Side-chain replacements in a minibinder against the S1 domain of ribonuclease R

The binder covered a largely hydrophobic surface of strands and loops on the S1 motif domain of Helicobacter pylori ribonuclease R. All structures and binding outcomes described here came from computation rather than experiment.

Target sequence: LELLEKEFLGVVLEVKDWVVVGLKEFIGLKVLVKTNKVFKPLEKVRVTITHADLILGQVRGEITERIKEHVS

Starting binder, 94 residues: PNLKKFLVKPNSTPEEIAKQAKIVIEAFKKFRKLLKKGKMSREEAIYFLLIGFSYMNALQDFYEESKDEKIKKELKKTKKELVKEMSKFMKVLQ

A model of the two together, with the target as the first chain:
Amino acid sequence: LELLEKEFLGVVLEVKDWVVVGLKEFIGLKVLVKTNKVFKPLEKVRVTITHADLILGQVRGEITERIKEHVS
Amino acid sequence: PNLKKFLVKPNSTPEEIAKQAKIVIEAFKKFRKLLKKGKMSREEAIYFLLIGFSYMNALQDFYEESKDEKIKKELKKTKKELVKEMSKFMKVLQ
């Protein structure tokens, strides 16, 4: 499945073997990210979606940016 | 098309999720036909698939959380149907 290059706003939920990101726009959607970079829970990020697997119920992506400050 | 109207809403109850998921299931059937006719873009189709995955996760989470067997049965049935229609939709999208 080829996916969009569109970036989505997300928040890091967990850091395990994969970084788990929750997307703000898609409530309940969890994106799995394999990365060498170190992230912490609650960091805000931008994510692209690279693969979706219906059998495993997985959506995978890449973190493209850390968002250091949220506009209040 | 206005696909954002199908997004999972915050603070949804299990009953609301099941009801909205059934609407999304019917939308997948309709949009599959549009996709076959070339009347739905790939970007729109992928966006709607992400909505589908949101509902799959919500249905599963409520299924695991609920103690009411009637609600659990409805959530499980609805998730099965959603996955079936998403599978058909993805085959057309490929």

Most contacts came from the binder's second helix. Each step altered the best design so far, called the parent, and was compared with it. Replaced residues always belong to the binder, and their contact partners to the target.

1. Alanine 27 to glycine was paired with serine 54 to alanine. Ala27 had no steady contact, while Ser54 hydrogen-bonded to the backbone of target Ile27. In a word, predicted binding was better, and the variant became the parent. Gly27 stayed off the interface, and Ala54 lay against target Leu29. A small nonpolar group may have suited this spot, although neither replacement was tested alone.

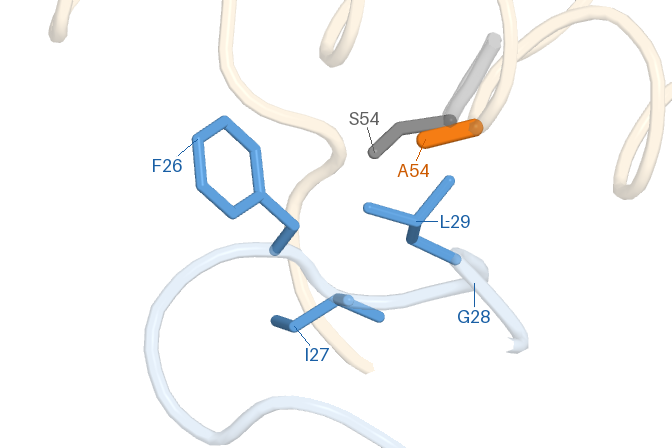
Serine 54 to alanine beside target Phe26, Ile27, Gly28 and Leu29, with the old side chain gray, the new one orange and target residues blue. Here and below, any dashes link polar atoms that lie close in one sampled model; the text follows the consensus of the predictions, so the two can differ.

2. Isoleucine 51 to valine accompanied glutamine 94 to histidine. Ile51 rested on target Phe26, and Gln94 had no lasting partner. The pair was notable for impairing predicted binding and was dropped. Val51 still met Phe26 and His94 remained unengaged, so the contacts offered no clear explanation.

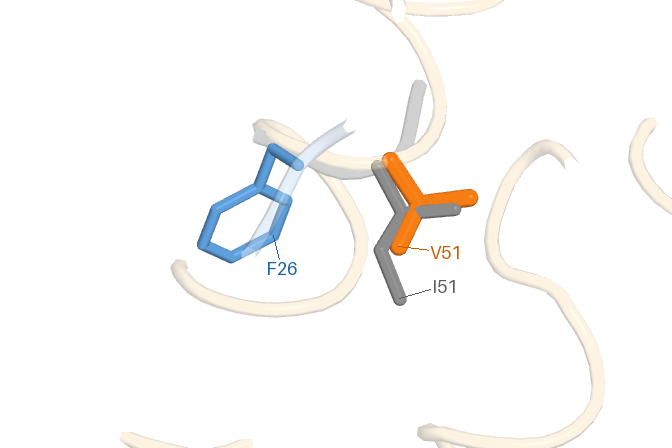
Isoleucine 51 to valine beside target Phe26.

3. Glutamate 43 to arginine was combined with alanine 54 to valine. Glu43 grazed target Leu4, and Ala54 touched Leu29. The expectation was much weaker binding, and the parent stood. Arg43 found no steady partner, while Val54 kept Leu29. Binder Val8 lost target Ile27, and binder Asn57 lost its hydrogen bond to the Gly28 backbone, suggesting a shifted fit.

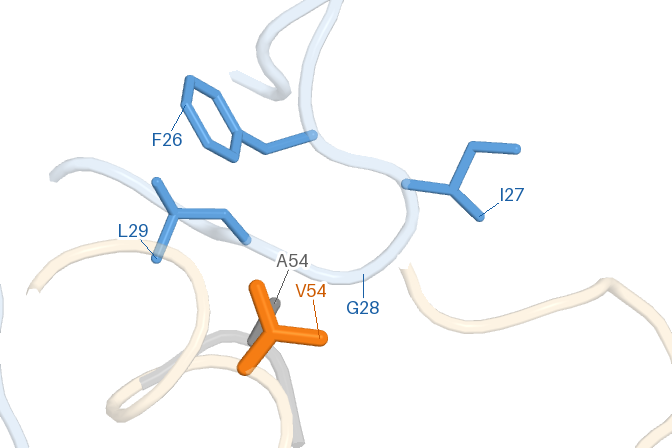
Alanine 54 to valine beside target Phe26, Ile27, Gly28 and Leu29.

4. Alanine 54 to valine was tried alone, at the contact with target Leu29. The variant's predicted affinity was lower than the parent's, and it was discarded. Val54 additionally reached Phe26, but binder Asn57 again lost its hydrogen bond and binder Val83 left target Leu54. The branched side chain probably propped the helix away from the surface. The steeper fall in step 3 implied a further cost from Arg43.

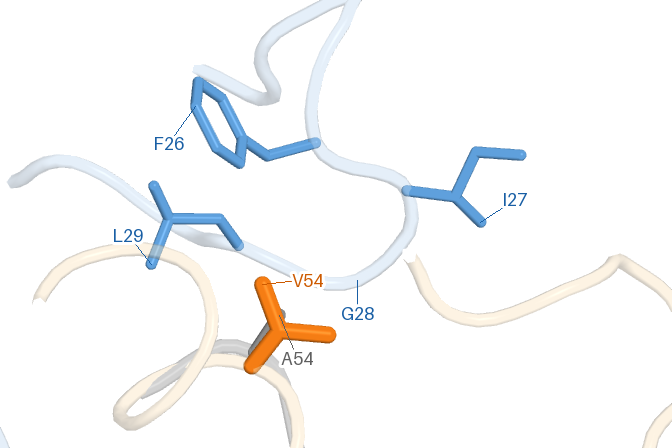
Alanine 54 to valine, as a single replacement, beside target Phe26 through Leu29.

5. Isoleucine 46 to leucine came with phenylalanine 53 to histidine. Ile46 touched target Leu3 and Leu4, while Phe53 spanned Ala52, Asp53, Leu54, Gly57 and Val59. With both introduced, modelled affinity fell, and neither was kept. Leu46 retained only Leu3, and His53 only Val59. The smaller, more polar ring seemed a poor match for this patch, though either loss could have mattered.

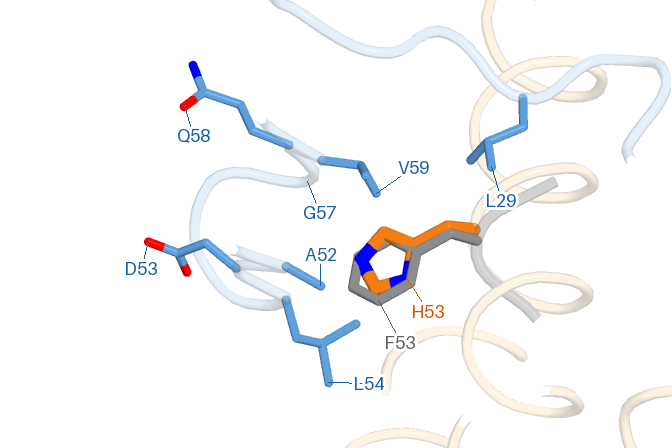
Phenylalanine 53 to histidine beside target Ala52, Asp53, Leu54, Gly57 and Val59.

6. Glutamate 43 to alanine was joined by phenylalanine 53 to isoleucine. Glu43 brushed target Leu4, and Phe53 covered the patch from Ala52 to Val59. Put briefly, predicted binding was far worse, and the parent remained. Ala43 made no steady contact. Ile53 met Leu29, Leu54 and Val59 but missed Ala52, Asp53 and Gly57, hinting that hydrophobicity could not substitute for a broad, flat ring.

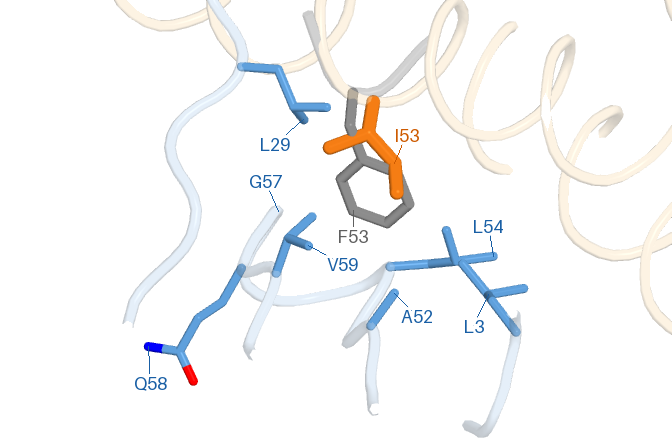
Phenylalanine 53 to isoleucine beside target Leu29, Ala52, Leu54, Gly57 and Val59.

7. Alanine 58 to leucine altered a second-helix residue with no steady target contact. It merited attention for improving predicted binding and was carried forward. Leu58 settled on target Gly28, binder Ala54 also reached Gly28, and binder Leu50 gained Val59. Glycine leaves its backbone exposed, and the longer side chain plausibly covered it and seated the helix more snugly.

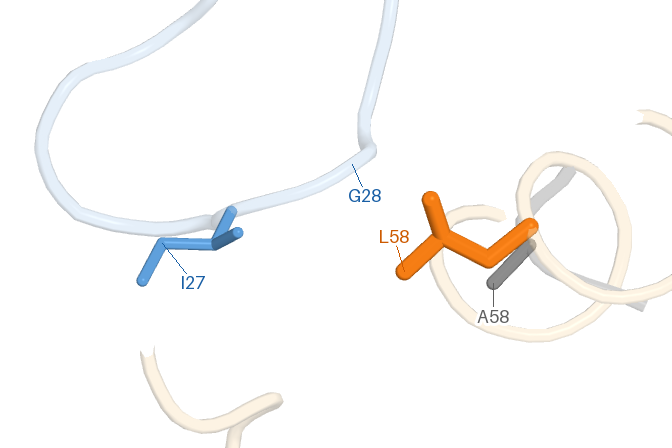
Alanine 58 to leucine beside target Ile27 and Gly28.

8. Leucine 7 to lysine and proline 10 to alanine changed the binder's N-terminal loop, where Leu7 touched target Phe26 and Pro10 touched Ile27. The best estimate was essentially unchanged binding, so the parent was retained. Lys7 lay against Glu25 and hydrogen-bonded to its backbone, while Ala10 only skimmed Ile27. The new polar contact may have offset the lost packing.

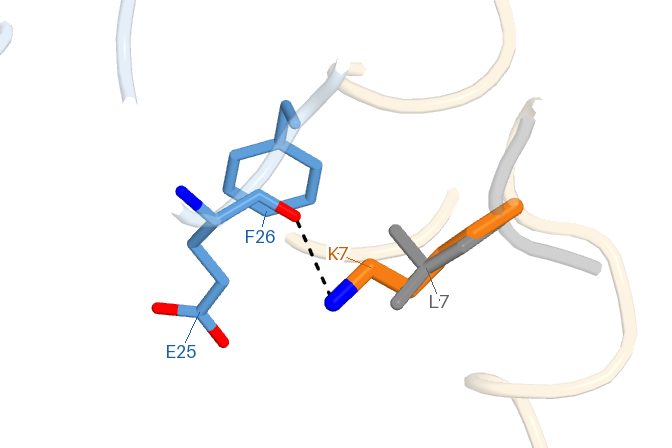
Leucine 7 to lysine beside target Glu25 and Phe26.

9. Arginine 42 to phenylalanine was paired with valine 83 to tryptophan. Arg42 hydrogen-bonded to the backbone of target Glu2, and Val83, in the third helix, touched Leu54. Against the parent, computed affinity was far lower, and the variant was rejected. Phe42 merely rested on Glu2, and Trp83 reached Leu54 and Gly57. Binder Phe53 lost target Asp53 and Leu54, and binder Ile46 lost Leu3. The bulky indole may have crowded Phe53.

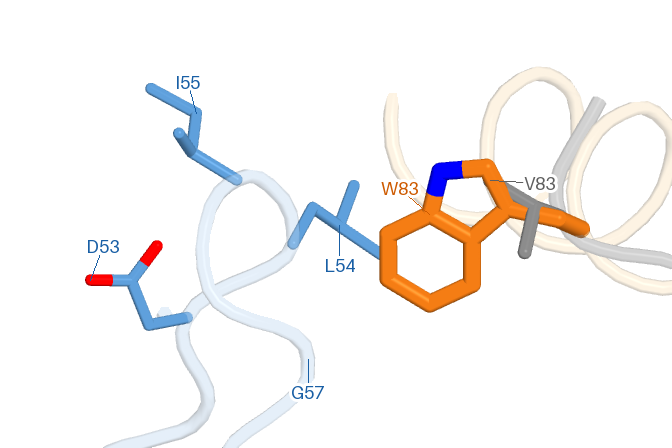
Valine 83 to tryptophan beside target Asp53, Leu54, Ile55 and Gly57.

10. Lysine 9 to glutamate accompanied alanine 54 to glutamate. Lys9 grazed target Ile27, and Ala54 sat on Gly28 and Leu29. With these in place, predicted affinity fell, and the parent stood. Glu9 still grazed Ile27. Glu54 added Phe26 and hydrogen bonds to the Ile27 and Gly28 backbone, and binder Arg42 and Met90 gained contacts. However, binder Leu50 lost Val59 and binder Asn57 lost its hydrogen bond. Burying a larger, charged group probably cost more than it returned.

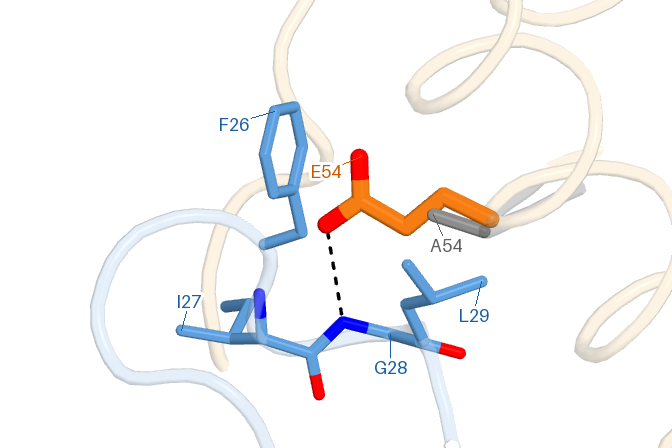
Alanine 54 to glutamate beside target Phe26, Ile27, Gly28 and Leu29.

11. Leucine 50 to phenylalanine was combined with phenylalanine 53 to leucine. Leu50 touched target Phe26, Leu29, Ile49 and Val59, next to the patch under Phe53. In short, modelled binding was far worse, and the swap was dropped. Phe50 exchanged Val59 for Leu4, Leu53 kept only Leu54 and Val59, and binder Ile46 lost Leu3. Ring placement apparently mattered more than overall composition.

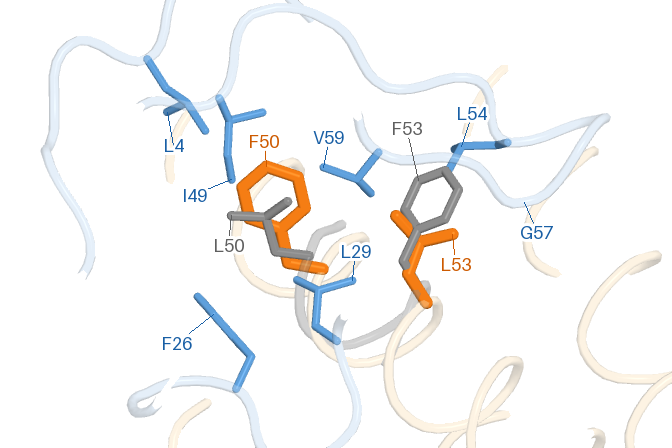
Leucine 50 to phenylalanine and phenylalanine 53 to leucine beside target Phe26, Leu29, Ile49, Leu54 and Val59.

12. Glutamate 43 to leucine came with tyrosine 47 to histidine. In this parent, Glu43 touched target Leu4 and formed a salt bridge with Lys6, while Tyr47 lay on Glu25 and Phe26 and hydrogen-bonded to Glu25. The pair was of interest for impairing predicted binding and was not kept. Leu43 only brushed Leu4, and His47 skimmed Lys6, Phe8, Glu25 and Phe26. Losing either polar link could have been responsible.

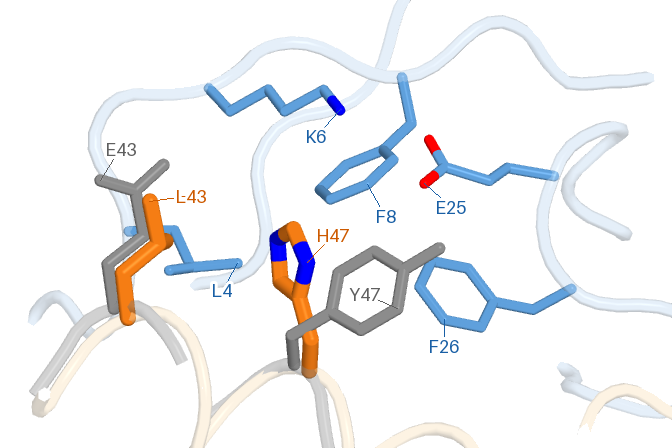
Glutamate 43 to leucine and tyrosine 47 to histidine beside target Leu4, Lys6, Phe8, Glu25 and Phe26.

13. Valine 8 to isoleucine was joined by methionine 86 to arginine. Val8 touched target Ile27, and Met86 touched Leu54. Binding was expected to weaken greatly, and the parent remained. Both new residues kept those partners, but binder Met56 and Val83 lost target Leu54, and binder Phe53 lost Asp53. A charge probably unsettled the nonpolar cluster around that leucine.

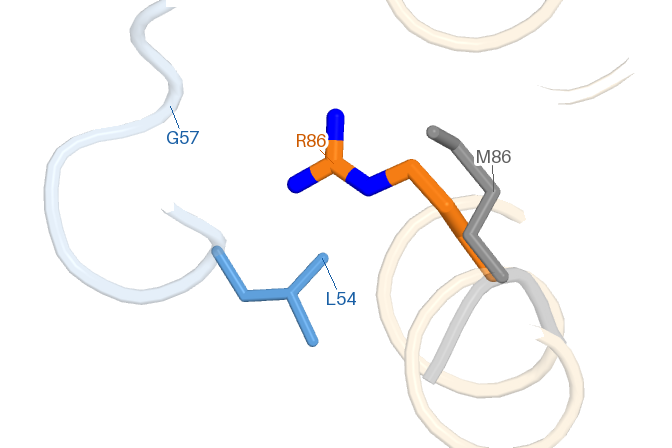
Methionine 86 to arginine beside target Leu54 and Gly57.

14. Proline 1 to glutamine was paired with asparagine 57 to histidine. Pro1 had no steady contact, and Asn57 hydrogen-bonded to the backbone of target Gly28. The variant's predicted affinity was higher, and it became the parent. Gln1 remained unengaged, while His57 lay against Lys30 and hydrogen-bonded to the backbone of target Lys30 and Gly57. This bridging plausibly outweighed the contacts lost from binder Ala54 to Gly28 and binder Met56 to Leu54, though His57 was not tested alone.

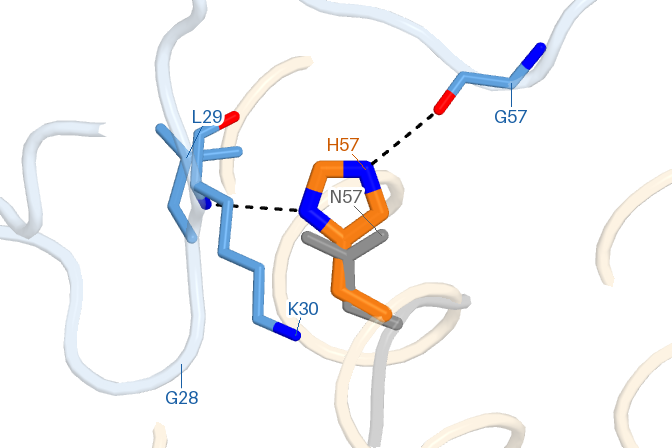
Asparagine 57 to histidine beside target Gly28, Leu29, Lys30 and Gly57.

15. Arginine 42 to alanine accompanied phenylalanine 53 to methionine. Arg42 now formed a salt bridge with target Glu2, and Phe53 held its usual patch. With both introduced, computed affinity fell, and neither was kept. Ala42 lost Glu2, while Met53 reached Leu54, Gly57, Gln58 and Val59 but not Ala52 or Asp53. Binder Leu50 lost Val59, and binder Val83 lost Leu54. The flexible chain seemingly replaced the ring only in part.

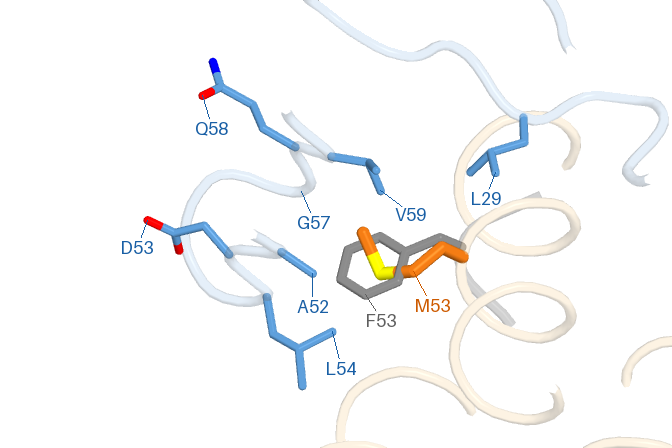
Phenylalanine 53 to methionine beside target Ala52, Asp53, Leu54, Gly57, Gln58 and Val59.

16. Phenylalanine 53 to asparagine was combined with methionine 86 to phenylalanine. Both old residues touched target Leu54, Phe53 as part of its wider patch. The prediction, summed up, was far worse, and the parent stood. Asn53 met only Leu29 and Leu54, and Phe86 kept Leu54. Binder Ala54 regained Gly28, but His57 lost both backbone hydrogen bonds and Val83 lost its contact. A small amide likely left the patch poorly filled.

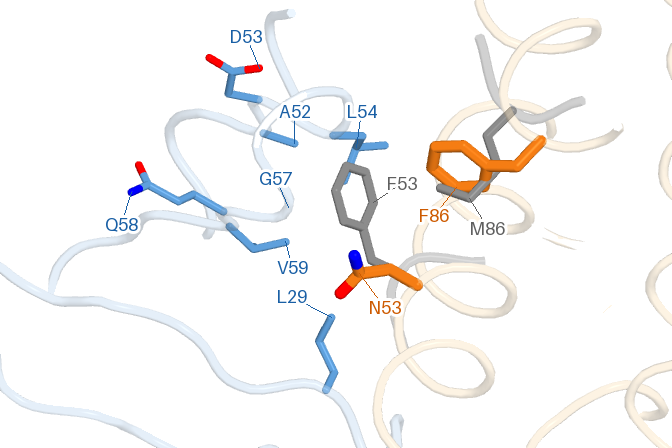
Phenylalanine 53 to asparagine and methionine 86 to phenylalanine beside target Leu29, Ala52, Leu54, Gly57 and Val59.

17. Phenylalanine 53 to glutamine came with alanine 54 to leucine. Phe53 covered the patch around target Leu54, and Ala54 touched Leu29. The pair stood out for severely impairing predicted binding and was rejected. No reliable bound arrangement emerged, so new contacts could not be assigned. Removing the ring while enlarging its neighbour may have prevented the helix from seating.

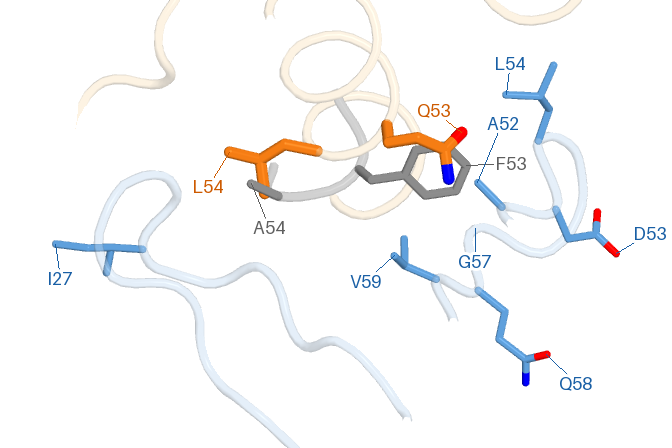
Phenylalanine 53 to glutamine and alanine 54 to leucine near target Ile27, Ala52, Leu54, Gly57 and Val59.

18. Arginine 42 to histidine was paired with leucine 58 to methionine. Arg42 was salt-bridged to target Glu2, and Leu58 rested on Gly28. The likeliest reading was that predicted binding stayed about the same, and the parent was retained. His42 had no steady contact, while Met58 still covered Gly28. The salt bridge therefore appeared dispensable, unless methionine compensated for it.

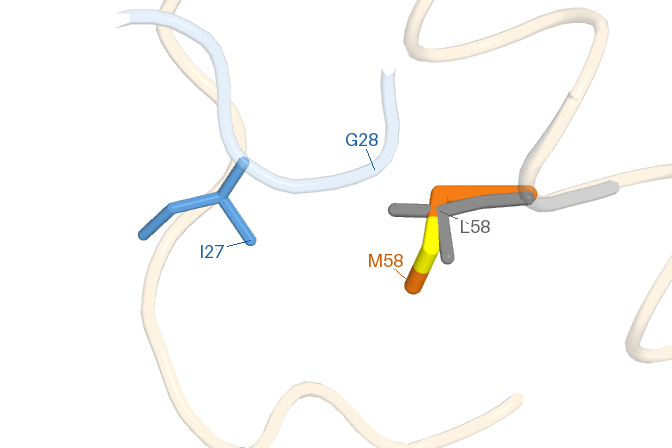
Leucine 58 to methionine beside target Ile27 and Gly28.

The best design came from step 14 and carried Gln1, Gly27, Ala54, His57 and Leu58. Its predicted binding was far better than that of the starting design, and its confidently modelled interface also included a salt bridge from binder Asp61 to target Lys30.

Final binder: QNLKKFLVKPNSTPEEIAKQAKIVIEGFKKFRKLLKKGKMSREEAIYFLLIGFAYMHLLQDFYEESKDEKIKKELKKTKKELVKEMSKFMKVLQ

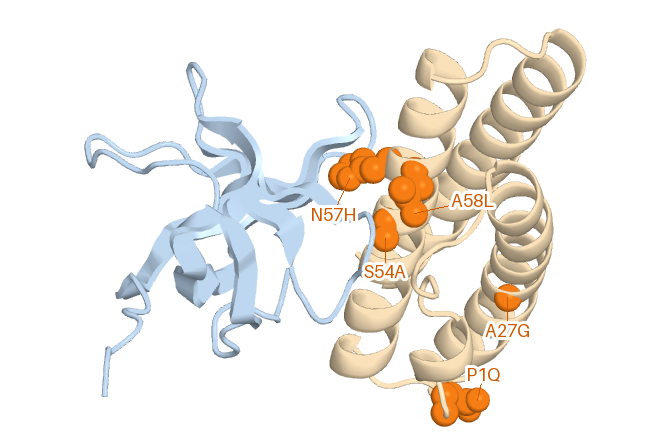
The whole final complex, with the target pale blue, the binder pale orange and side chains differing from the start as orange spheres.

Against this target, the predictions favored a nonpolar helix face built around binder Leu50 and Phe53, covering target Phe26, Ile49, Leu54 and Val59. Every variant lacking Phe53 fared worse, although each carried a second replacement. Binder position 54 was best kept small, position 58 suited leucine or perhaps methionine over target Gly28, and histidine at 57 offered hydrogen bonds to the target backbone. The predictions also favored retaining binder Glu43, Tyr47 and Ile51, along with nonpolar Val83 and Met86 around target Leu54. Binder positions 7, 10 and 42 appeared more tolerant. The changes to avoid, on the same computed evidence, were loss of the ring at 53, bulk at 54 or 83, and charge at 54 or 86.